The surface this binder covers is mostly β-sheet, a patch of hydrophobic side chains bordered by charged and polar ones. It belongs to an XRE family transcriptional regulator from Streptomyces, and a 72-residue minibinder lays its second and third helices across it.

Target sequence: MELAQEVGERLRRLRQGCGLSLSELARRSGVGKGTLSELETGRRNPTLETLYALTTALEAPLSTVVGPAPVQGAAVHAVLTDRVQDAAAVSEVYRIRIQSGAVQRSAAHVPGTEEHLLVFSGTARVGPASAPFEVSPGGHARWAADVPHQYEAVGRDVEGLLVVRYPVE

Starting binder sequence: SKEKEKYAKEMKEYIDEVEEAIKKKAAEGDPDVEDHKAALKKLKEILAKGFKSAAEAKIEAKVAKLFLEFLQ

Structure prediction before any mutation:
Amino acid sequence: MELAQEVGERLRRLRQGCGLSLSELARRSGVGKGTLSELETGRRNPTLETLYALTTALEAPLSTVVGPAPVQGAAVHAVLTDRVQDAAAVSEVYRIRIQSGAVQRSAAHVPGTEEHLLVFSGTARVGPASAPFEVSPGGHARWAADVPHQYEAVGRDVEGLLVVRYPVE
Amino acid sequence: SKEKEKYAKEMKEYIDEVEEAIKKKAAEGDPDVEDHKAALKKLKEILAKGFKSAAEAKIEAKVAKLFLEFLQ
């Protein structure tokens, strides 16, 4: 099953379940109505940035529309590997590579969202866009992801795991 | 809790395997070995601190498993 087709079907279901038209979701997310239509019909491969814009507007974790197939952003290659839910939160575990030479910029996720990073190799520069910080292997990185934030590889590509924790309320 | 202890035990088993995988990588001259040793040390510290919940322990056991898979 193609990534674009599966994501498109899930996105349409989520939007319709919220009672939103294409025009309303486009307005809330800042994603163009034409782009949204192409995404929902599987005619456009999604980027990480666009999917986060849409799922944030729908107040849902990214994993609601993303399966195990890789998703690419400007610098981050992400694969959802696991999902853990308890009474307090949904936690998504991503295997990520941060590609050197570019910066992955992310708009704020839903309120209360936190991100955790473990670096296997390389050095990452991550966190709130106003005050990013470096993480080497063995460093534990945790930041608020409900503000604008970013990811960058320092020098060479970074291999690691990203945990995104969405509070359930 | 029994579930929390289950995941802590799984994490320790994965950490033991990660340590062996890193030794193999070192013998092969892998240039990233020092990075991997640092990440292993962090996982050992996380395990030693213990966990607040079964969900936290489950996540960290999965992290250790994924690190092992990355090394293999």
């Amino acid at each position: 099953m193609e990534l674009a087709q599966e994501v498109g079907e899930r996105l349409r279901r989520l939007r319709q379940g919220c009672g939103l038209s294409l025009s309303e979701l486009a307005r809330r997310s800042g994603v163009g109505k034409g782009t949204l239509s192409e995404l929902e019909t599987g005619r456009r491969n999604p980027t990480l940035e666009t999917l986060y814009a849409l799922t944030t507007a729908l107040e849902a974790p990214l994993s609601t529309v993303v399966g195990p197939a890789p998703v690419q952003g400007a610098a981050v290659h992400a694969v959802l590997t696991d999902r853990v839910q308890d009474a307090a939160a949904v936690s998504e575990v991503y295997r990520i590579r941060i590609q050197s030479g570019a910066v992955q910029r992310s708009a704020a996720h839903v309120p209360g969202t936190e991100e955790h990073l473990l670096v296997f190799s390389g050095t990452a520069r991550v966190g709130p866009a106003s005050a990013p910080f470096e993480v080497s292997p063995g460093g534990h990185a945790r930041w608020a992801a409900d503000v604008p934030h970013q990811y960058e590889a320092v020098g060479r590509d970074v291999e690691g795991l990203l945990v995104v924790r969405y509070p359930v309320e | 809790s029994k579930e929390k202890e289950k995941y802590a035990k799984e994490m320790k088993e994965y950490i033991d395997e990660v340590e062996e995988a890193i030794k193999k990588k070192a013998a092969e001259g892998d240039p990233d070995v020092e990075d991997h040793k640092a990440a292993l040390k962090k996982l050992k510290e996380i395990l030693a601190k213990g966990f607040k919940s079964a969900a936290e322990a489950k996540i960290e056991a999965k992290v250790a498993k994924l690190f092992l898979e990355f090394l293999q």

Target Leu118, Phe120 and Leu161 form the middle of the patch. Binder helix 2 runs past target Pro137 and His140, while helix 3 stretches from target Asp86 and Val84 to target Glu159. Nothing here is measured; both the structures and the effects on binding are computed predictions.

Each design is made from the best one so far, called the reference, and compared with it. All mutations are in the binder, and target residues are always identified as such.

Is Ala38Trp harmful or helpful?

Very harmful, the prediction suggests. Ala38 on helix 2 rests against target Pro137, and with tryptophan there the binder can no longer be placed with confidence. A large, rigid ring probably does not fit where the helix passes this target loop.

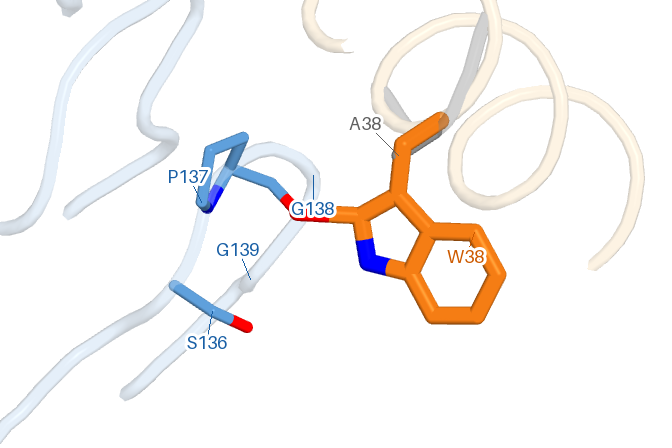
Ala38Trp near target Pro137 and Gly138, with the old side chain in gray, the new one in orange and target residues in blue. Here and below, any dashes link polar atoms that lie close in one sampled model; the text follows the consensus of the predictions, so the two can differ.

Does Ala38Lys+Lys58Gln represent an improvement in binding to the target?

No, a predicted regression. Lys38 still touches target Pro137, Gln58 on helix 3 still touches target Val84, and Ile46 even picks up target His140. These contacts do not explain the decline, and neither mutation can be blamed alone.

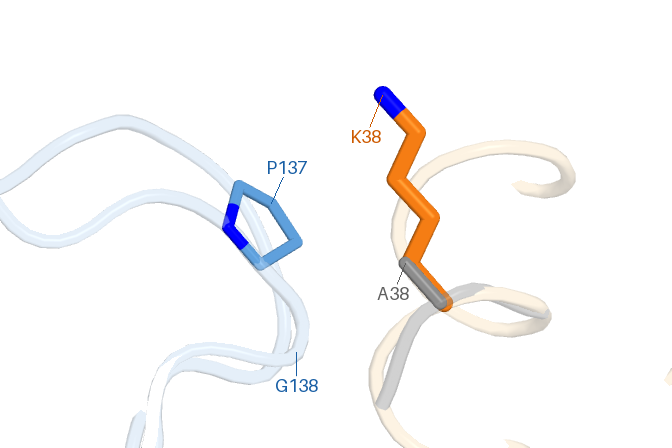
Ala38Lys beside target Pro137 and Gly138.

Can you tell whether the Asp35Thr variant gains or loses affinity?

It is predicted to lose a great deal. Asp35 on helix 2 forms a salt bridge with target Arg156, hydrogen-bonds to the backbone of target Gly122, and lies against target Ser121 and Pro137. Uncharged threonine keeps only the proline contact, and nearby Asp32, His36 and Ala38 lose contacts too. The carboxylate seems to anchor this end of the helix.

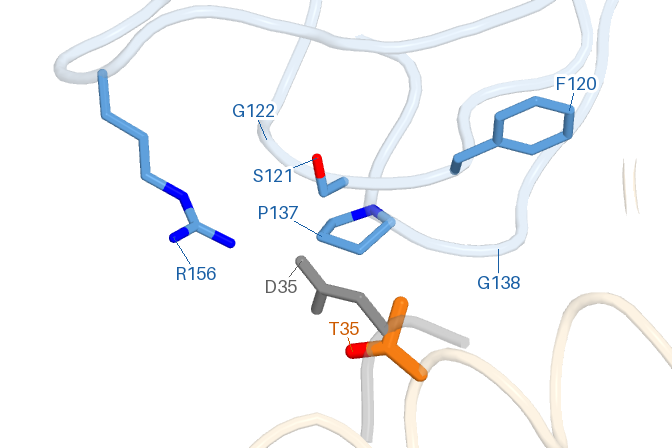
Asp35Thr among target Ser121, Gly122, Pro137 and Arg156.

How should Ala38Ile+Phe70Arg be ranked against the reference?

Far below it in predicted binding. Ala38 normally meets target Pro137, and Phe70 on helix 3 lies on target Arg95, Phe120 and Glu159, but the variant has no reliable bound arrangement. A branched side chain may crowd the proline, or the new positive charge may repel target Arg95; the two effects cannot be separated.

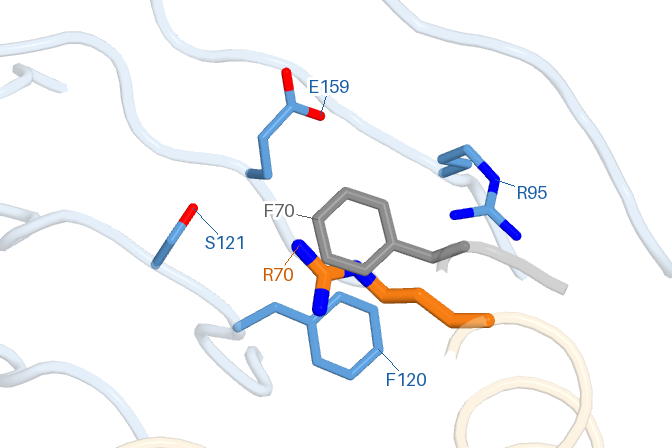
Phe70Arg with target Arg95, Phe120 and Glu159.

Does Leu47Tyr+Lys58Arg make the binder–target association less stable?

No, the modelled association becomes more stable. Arg58 keeps the contact with target Val84 and forms a salt bridge with target Asp82. Lys62 gives up its own bridge to that aspartate and hydrogen-bonds to the backbone of target Thr81, while Asp32 and His36 lose contacts with target Ser121 and Phe120, respectively.

Arginine's long reach and broad charged group plausibly suit the acidic rim. Position 47 on helix 2 has no consistent target contact before or after, although it could contribute indirectly. Both mutations are carried forward.

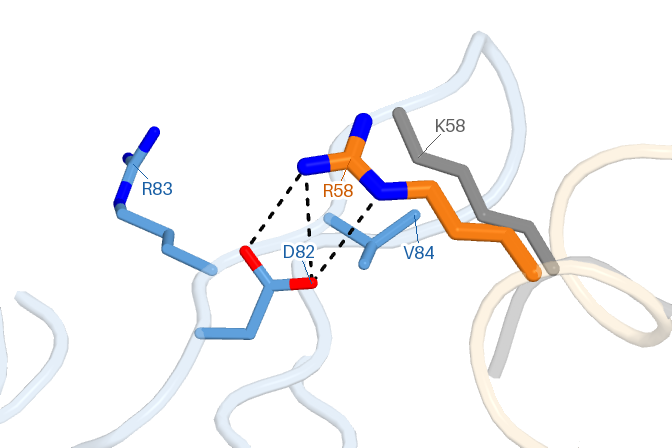
Lys58Arg beside target Asp82 and Val84.

Do you agree that the Phe70Met variant is a better binder than the reference?

Disagree; it is predicted to be about equal. Methionine preserves the contacts with target Phe120 and Glu159 and adds target Arg95. Ala39 and Val63 also reach target Phe120, while Ile59 leaves target Ser91. A flexible hydrophobic chain apparently stands in for the ring without advantage, so Phe70 stays.

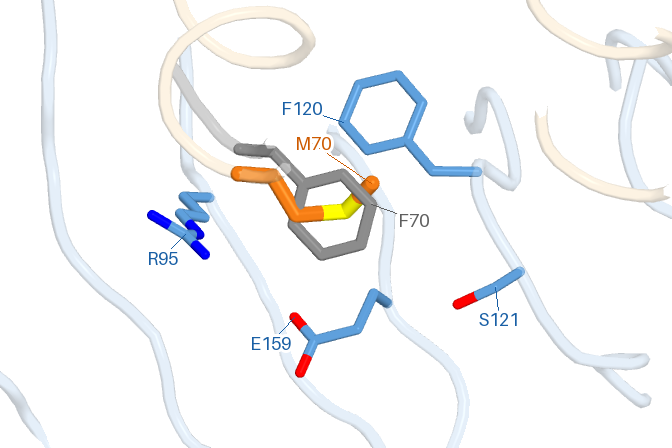
Phe70Met among target Arg95, Phe120 and Glu159.

Does Ala55Val help or harm?

It harms predicted binding severely. Ala55 on helix 3 sits against target Asp86. Valine also reaches target Val84, and Ile46 gains target His140, but Ile59 loses its hold on target Val84. The branched side chain may wedge this end of the helix away from the sheet.

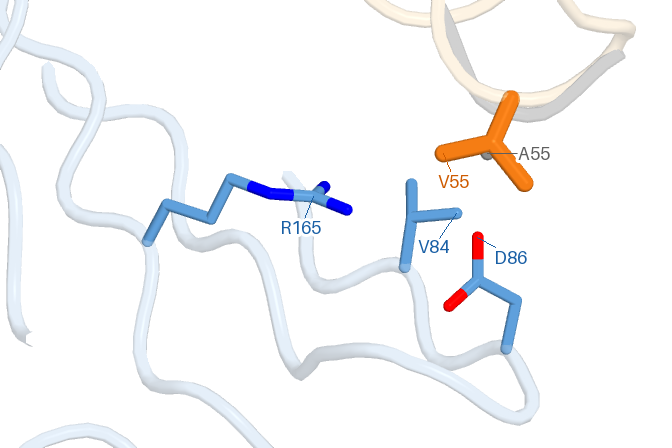
Ala55Val near target Val84, Asp86 and Arg165.

Is Val63Ala an improvement in binding?

Yes, a computed improvement. Val63 on helix 3 presses on target Leu161, whereas alanine only grazes target Leu118, Phe120 and Leu161. Leu66 now reaches target Phe120, although Ile59 loses target Ser91. A smaller side chain may let the helix settle more comfortably over the hydrophobic centre. Ala63 joins the reference.

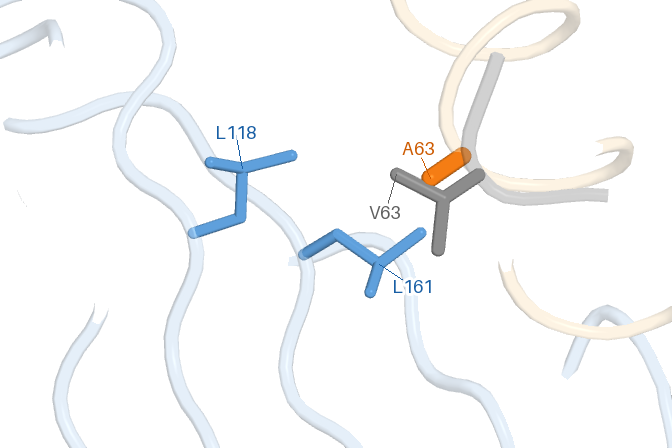
Val63Ala facing target Leu118 and Leu161.

Does the Asp35Glu+Ala38Arg variant gain or lose affinity?

Neither; predicted affinity is essentially unchanged. Glu35 keeps the salt bridge to target Arg156 and the contact with target Pro137, and hydrogen-bonds to target Ser121 in place of target Gly122. Compared with the threonine result, this suggests that charge matters more than length. Arg38 only brushes target Pro137 and Gly138, perhaps because it can bend aside. Neither mutation is kept.

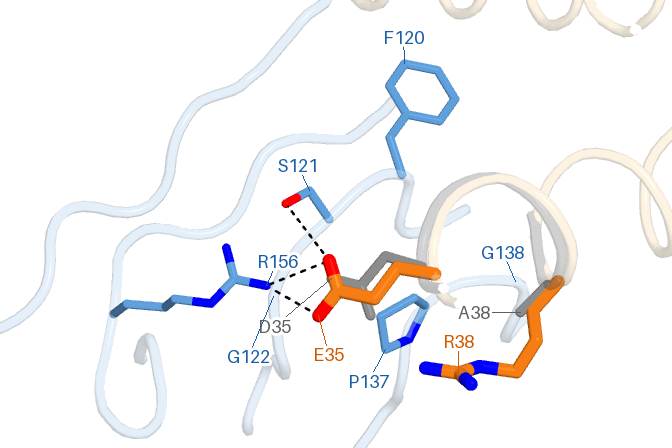
Asp35Glu+Ala38Arg with target Ser121, Pro137, Gly138 and Arg156.

Where does Lys62His rank against the reference?

Level with it in predicted binding. On helix 3, histidine retains lysine's contacts with target Thr81 and Asp82, including the backbone hydrogen bond. It adds a hydrogen bond to the threonine's side chain and touches target Val93. The extra contacts bring no evident benefit, and Lys62 remains.

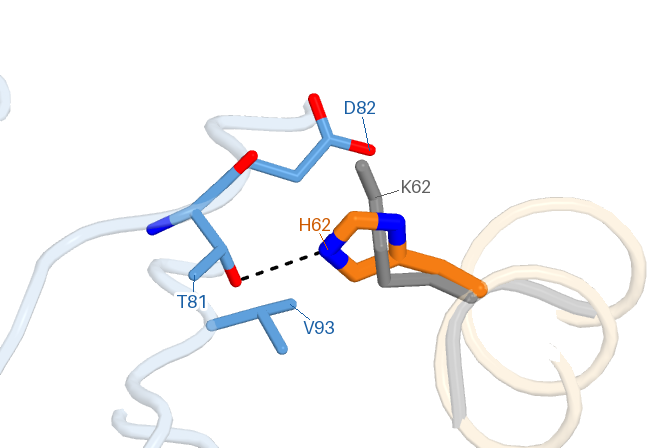
Lys62His beside target Thr81, Asp82 and Val93.

Does Leu43Lys+Ile59Gln destabilize the association?

Yes, it is predicted to become far less stable. Leu43 on helix 2 normally covers target Leu118, and Ile59 on helix 3 covers target Val84 and Val93. The variant cannot be confidently positioned on the target. Burying charged or polar groups against these hydrophobic residues is probably costly, though either mutation could be responsible.

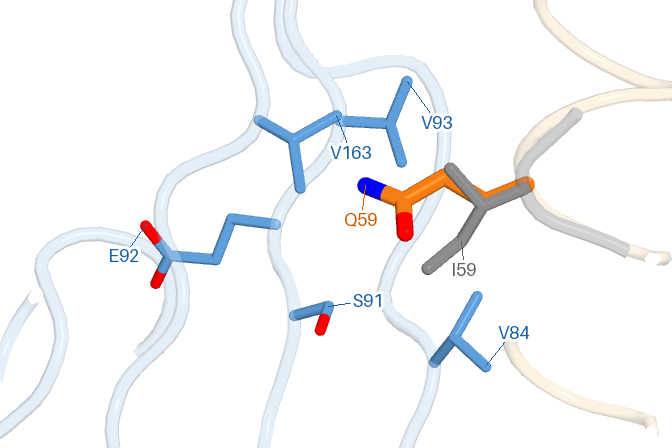
Ile59Gln, laid onto the earlier design's pose, near target Val84, Val93 and Val163.

Suppose someone claims that Lys62Ser+Phe70Met binds better than the reference. Agree or disagree?

Disagree; the two are computed to be about equal. Ser62 gives up target Thr81 but hydrogen-bonds to target Asp82, and Met70 keeps target Phe120 and Glu159. Ala39 gains contact with target Phe120 as Leu66 loses it, and Lys42 leaves target His140. Both mutated positions look tolerant, and the reference stands.

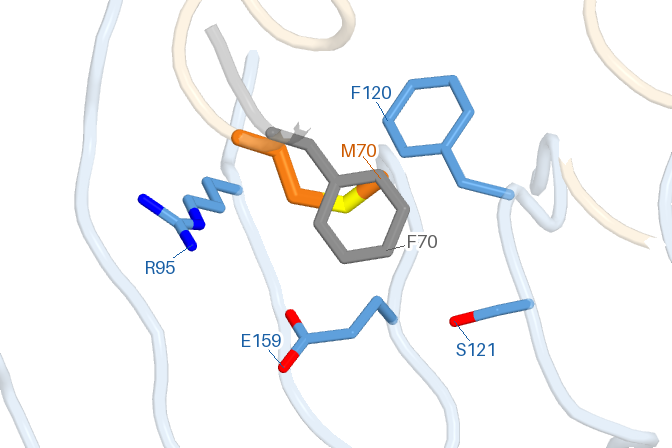
Phe70Met near target Phe120, Ser121 and Glu159.

Is Ala63Leu+Leu66Met helpful or harmful?

Strongly harmful, according to the prediction. Leucine at 63 bears on target Leu118 and Leu161, which alanine only skims. A turn along helix 3, Met66 keeps target Thr81 and Leu161 but loses target Phe120. Crowding at 63 would fit the earlier benefit of alanine, although methionine may share the blame.

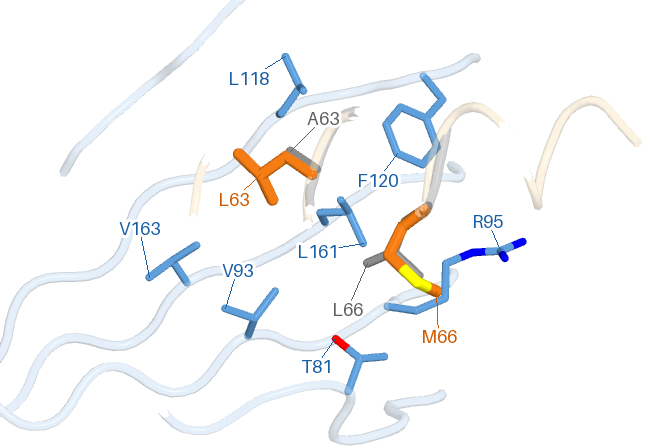
Ala63Leu+Leu66Met with target Thr81, Leu118, Phe120 and Leu161.

Does Asp32Gln+Leu66Val improve binding to the target?

No; modelled binding is neither better nor worse. Position 32, in a binder loop, trades its salt bridge with target Arg156 for a hydrogen bond to target Ser121, which Asp35 now bonds to as well. Val66 keeps leucine's partners and adds target Arg95, while Ala39 gains target Phe120 and Lys62 gains target Val93. Gains and losses may cancel, and neither mutation is retained.

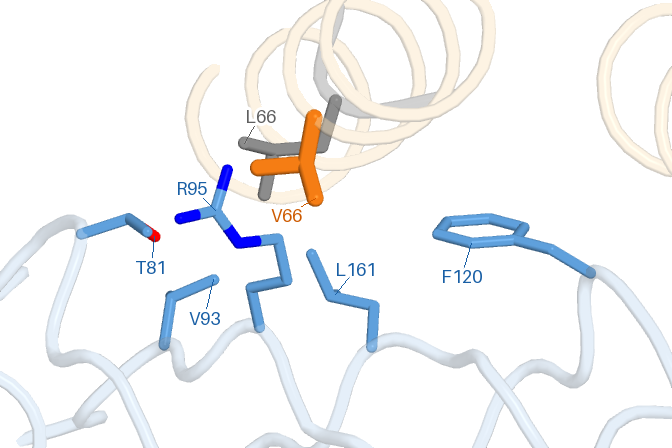
Leu66Val among target Thr81, Arg95, Phe120 and Leu161.

Would you say that the Phe70Glu variant gains or loses affinity?

Neither; expected affinity is about the same. Glu70 loses the ring's contact with target Phe120 and puts a negative charge beside target Glu159. Ala39 meanwhile replaces Leu66 against target Phe120. The contacts do not explain why this costs so little, though solvent exposure near the helix end might soften the repulsion. Phe70 is retained.

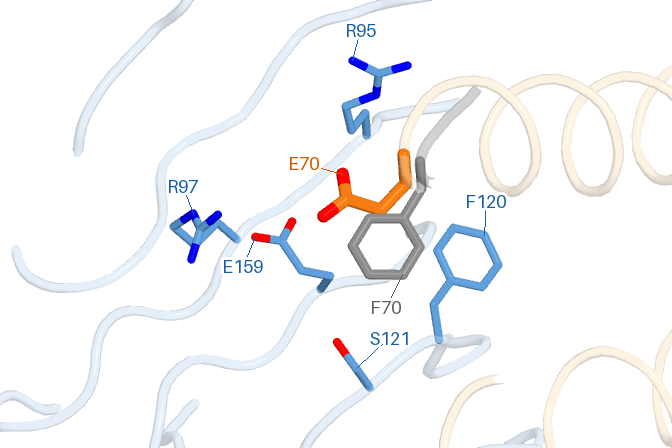
Phe70Glu near target Arg95, Arg97, Phe120 and Glu159.

How should Ala39Val+Leu66Asn be ranked against the reference?

Above it in predicted binding. Ala39 on helix 2 scarcely reaches the target, whereas valine sits against target Phe120, Pro137 and Gly138. Asn66 keeps target Phe120 and Leu161 but releases target Thr81. Asp35 loses target Ser121 and Gly122, and Ala38 loses target Pro137.

Filling a hydrophobic gap at 39 is a plausible reason for the gain, but neither mutation is tested alone. Both enter the reference.

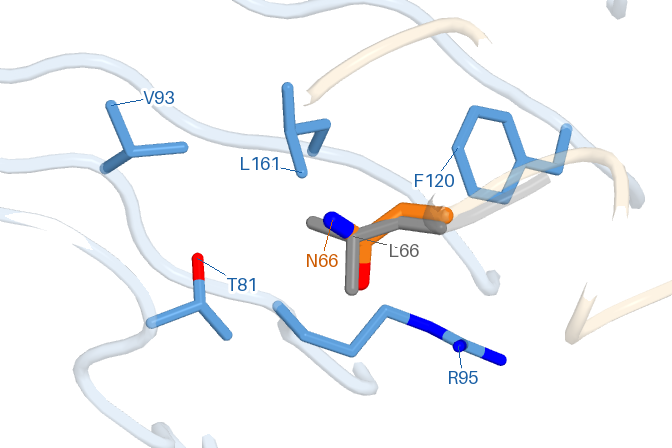
Leu66Asn with target Thr81, Phe120 and Leu161.

Does Lys42Gln make the association less stable?

No, computed stability is about the same. On helix 2, glutamine keeps lysine's contacts with target Gly138 and His140 and adds target Leu118, while Val39 loses target Gly138. The positive charge seems dispensable here, but removing it gains nothing, so Lys42 stays.

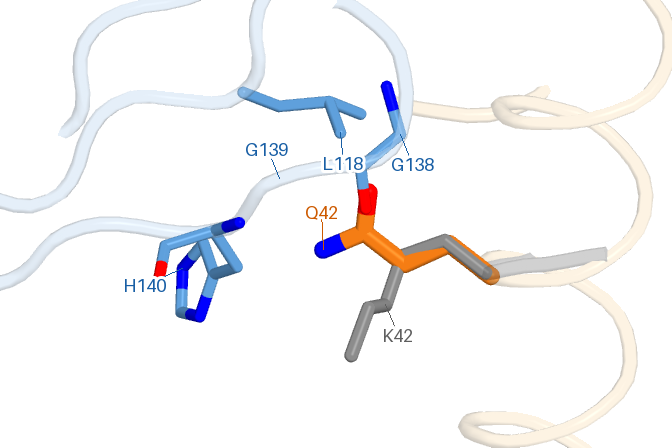
Lys42Gln beside target Leu118, Gly138 and His140.

Would you agree that the Glu56Thr+Ala61Lys variant is a better binder than the reference?

Disagree; predicted binding is about equal. Neither helix 3 position makes lasting contact with the target before or after mutation, which probably explains the indifference. Lys62 picks up contact with target Thr81, including a backbone hydrogen bond, to no evident effect. The mutations are not carried forward.

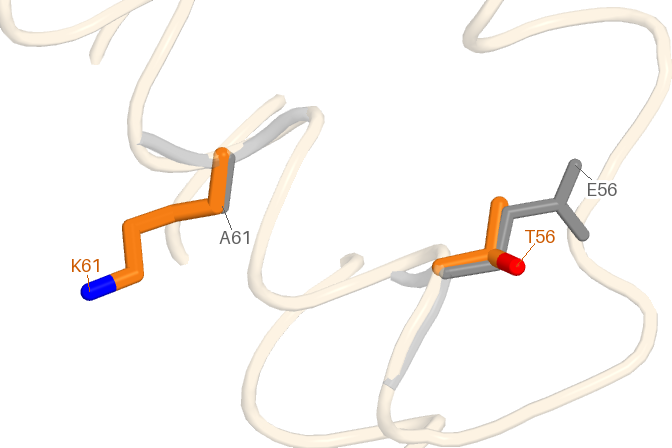
Glu56Thr+Ala61Lys, with no target residue close enough to be drawn.

The best design overall carries Ala39Val+Leu47Tyr+Lys58Arg+Val63Ala+Leu66Asn. It is predicted to bind far better than the starting design, and its interface is modelled with confidence.

Final binder sequence: SKEKEKYAKEMKEYIDEVEEAIKKKAAEGDPDVEDHKAVLKKLKEIYAKGFKSAAEARIEAKAAKNFLEFLQ

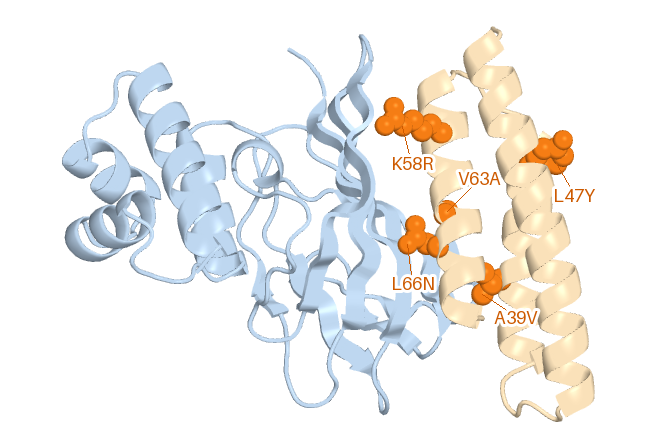
The whole final complex, with the target in pale blue, the binder in pale orange and side chains that differ from the start as orange spheres.

Against this target, the predictions favor a closely fitted hydrophobic centre with charge pairs at its rim. An acidic side chain at binder position 35 pairs with target Arg156, and arginine at 58, introduced together with Tyr47, pairs with target Asp82. Between them, Val39 and Phe67 meet target Phe120, Ile59 covers target Val84 and Val93, and alanine is the preferred residue tried at both 55 and 63. Asparagine suits position 66, at least alongside Val39, while positions 32, 42, 62 and 70 accept other side chains with little change.

The predictions disfavor removing the charge at 35, enlarging 55 or 63, making 43 and 59 polar together, and putting a bulky hydrophobic residue at 38. On this sheet, side chains sized to let both helices lie close appear to matter more than added contacts.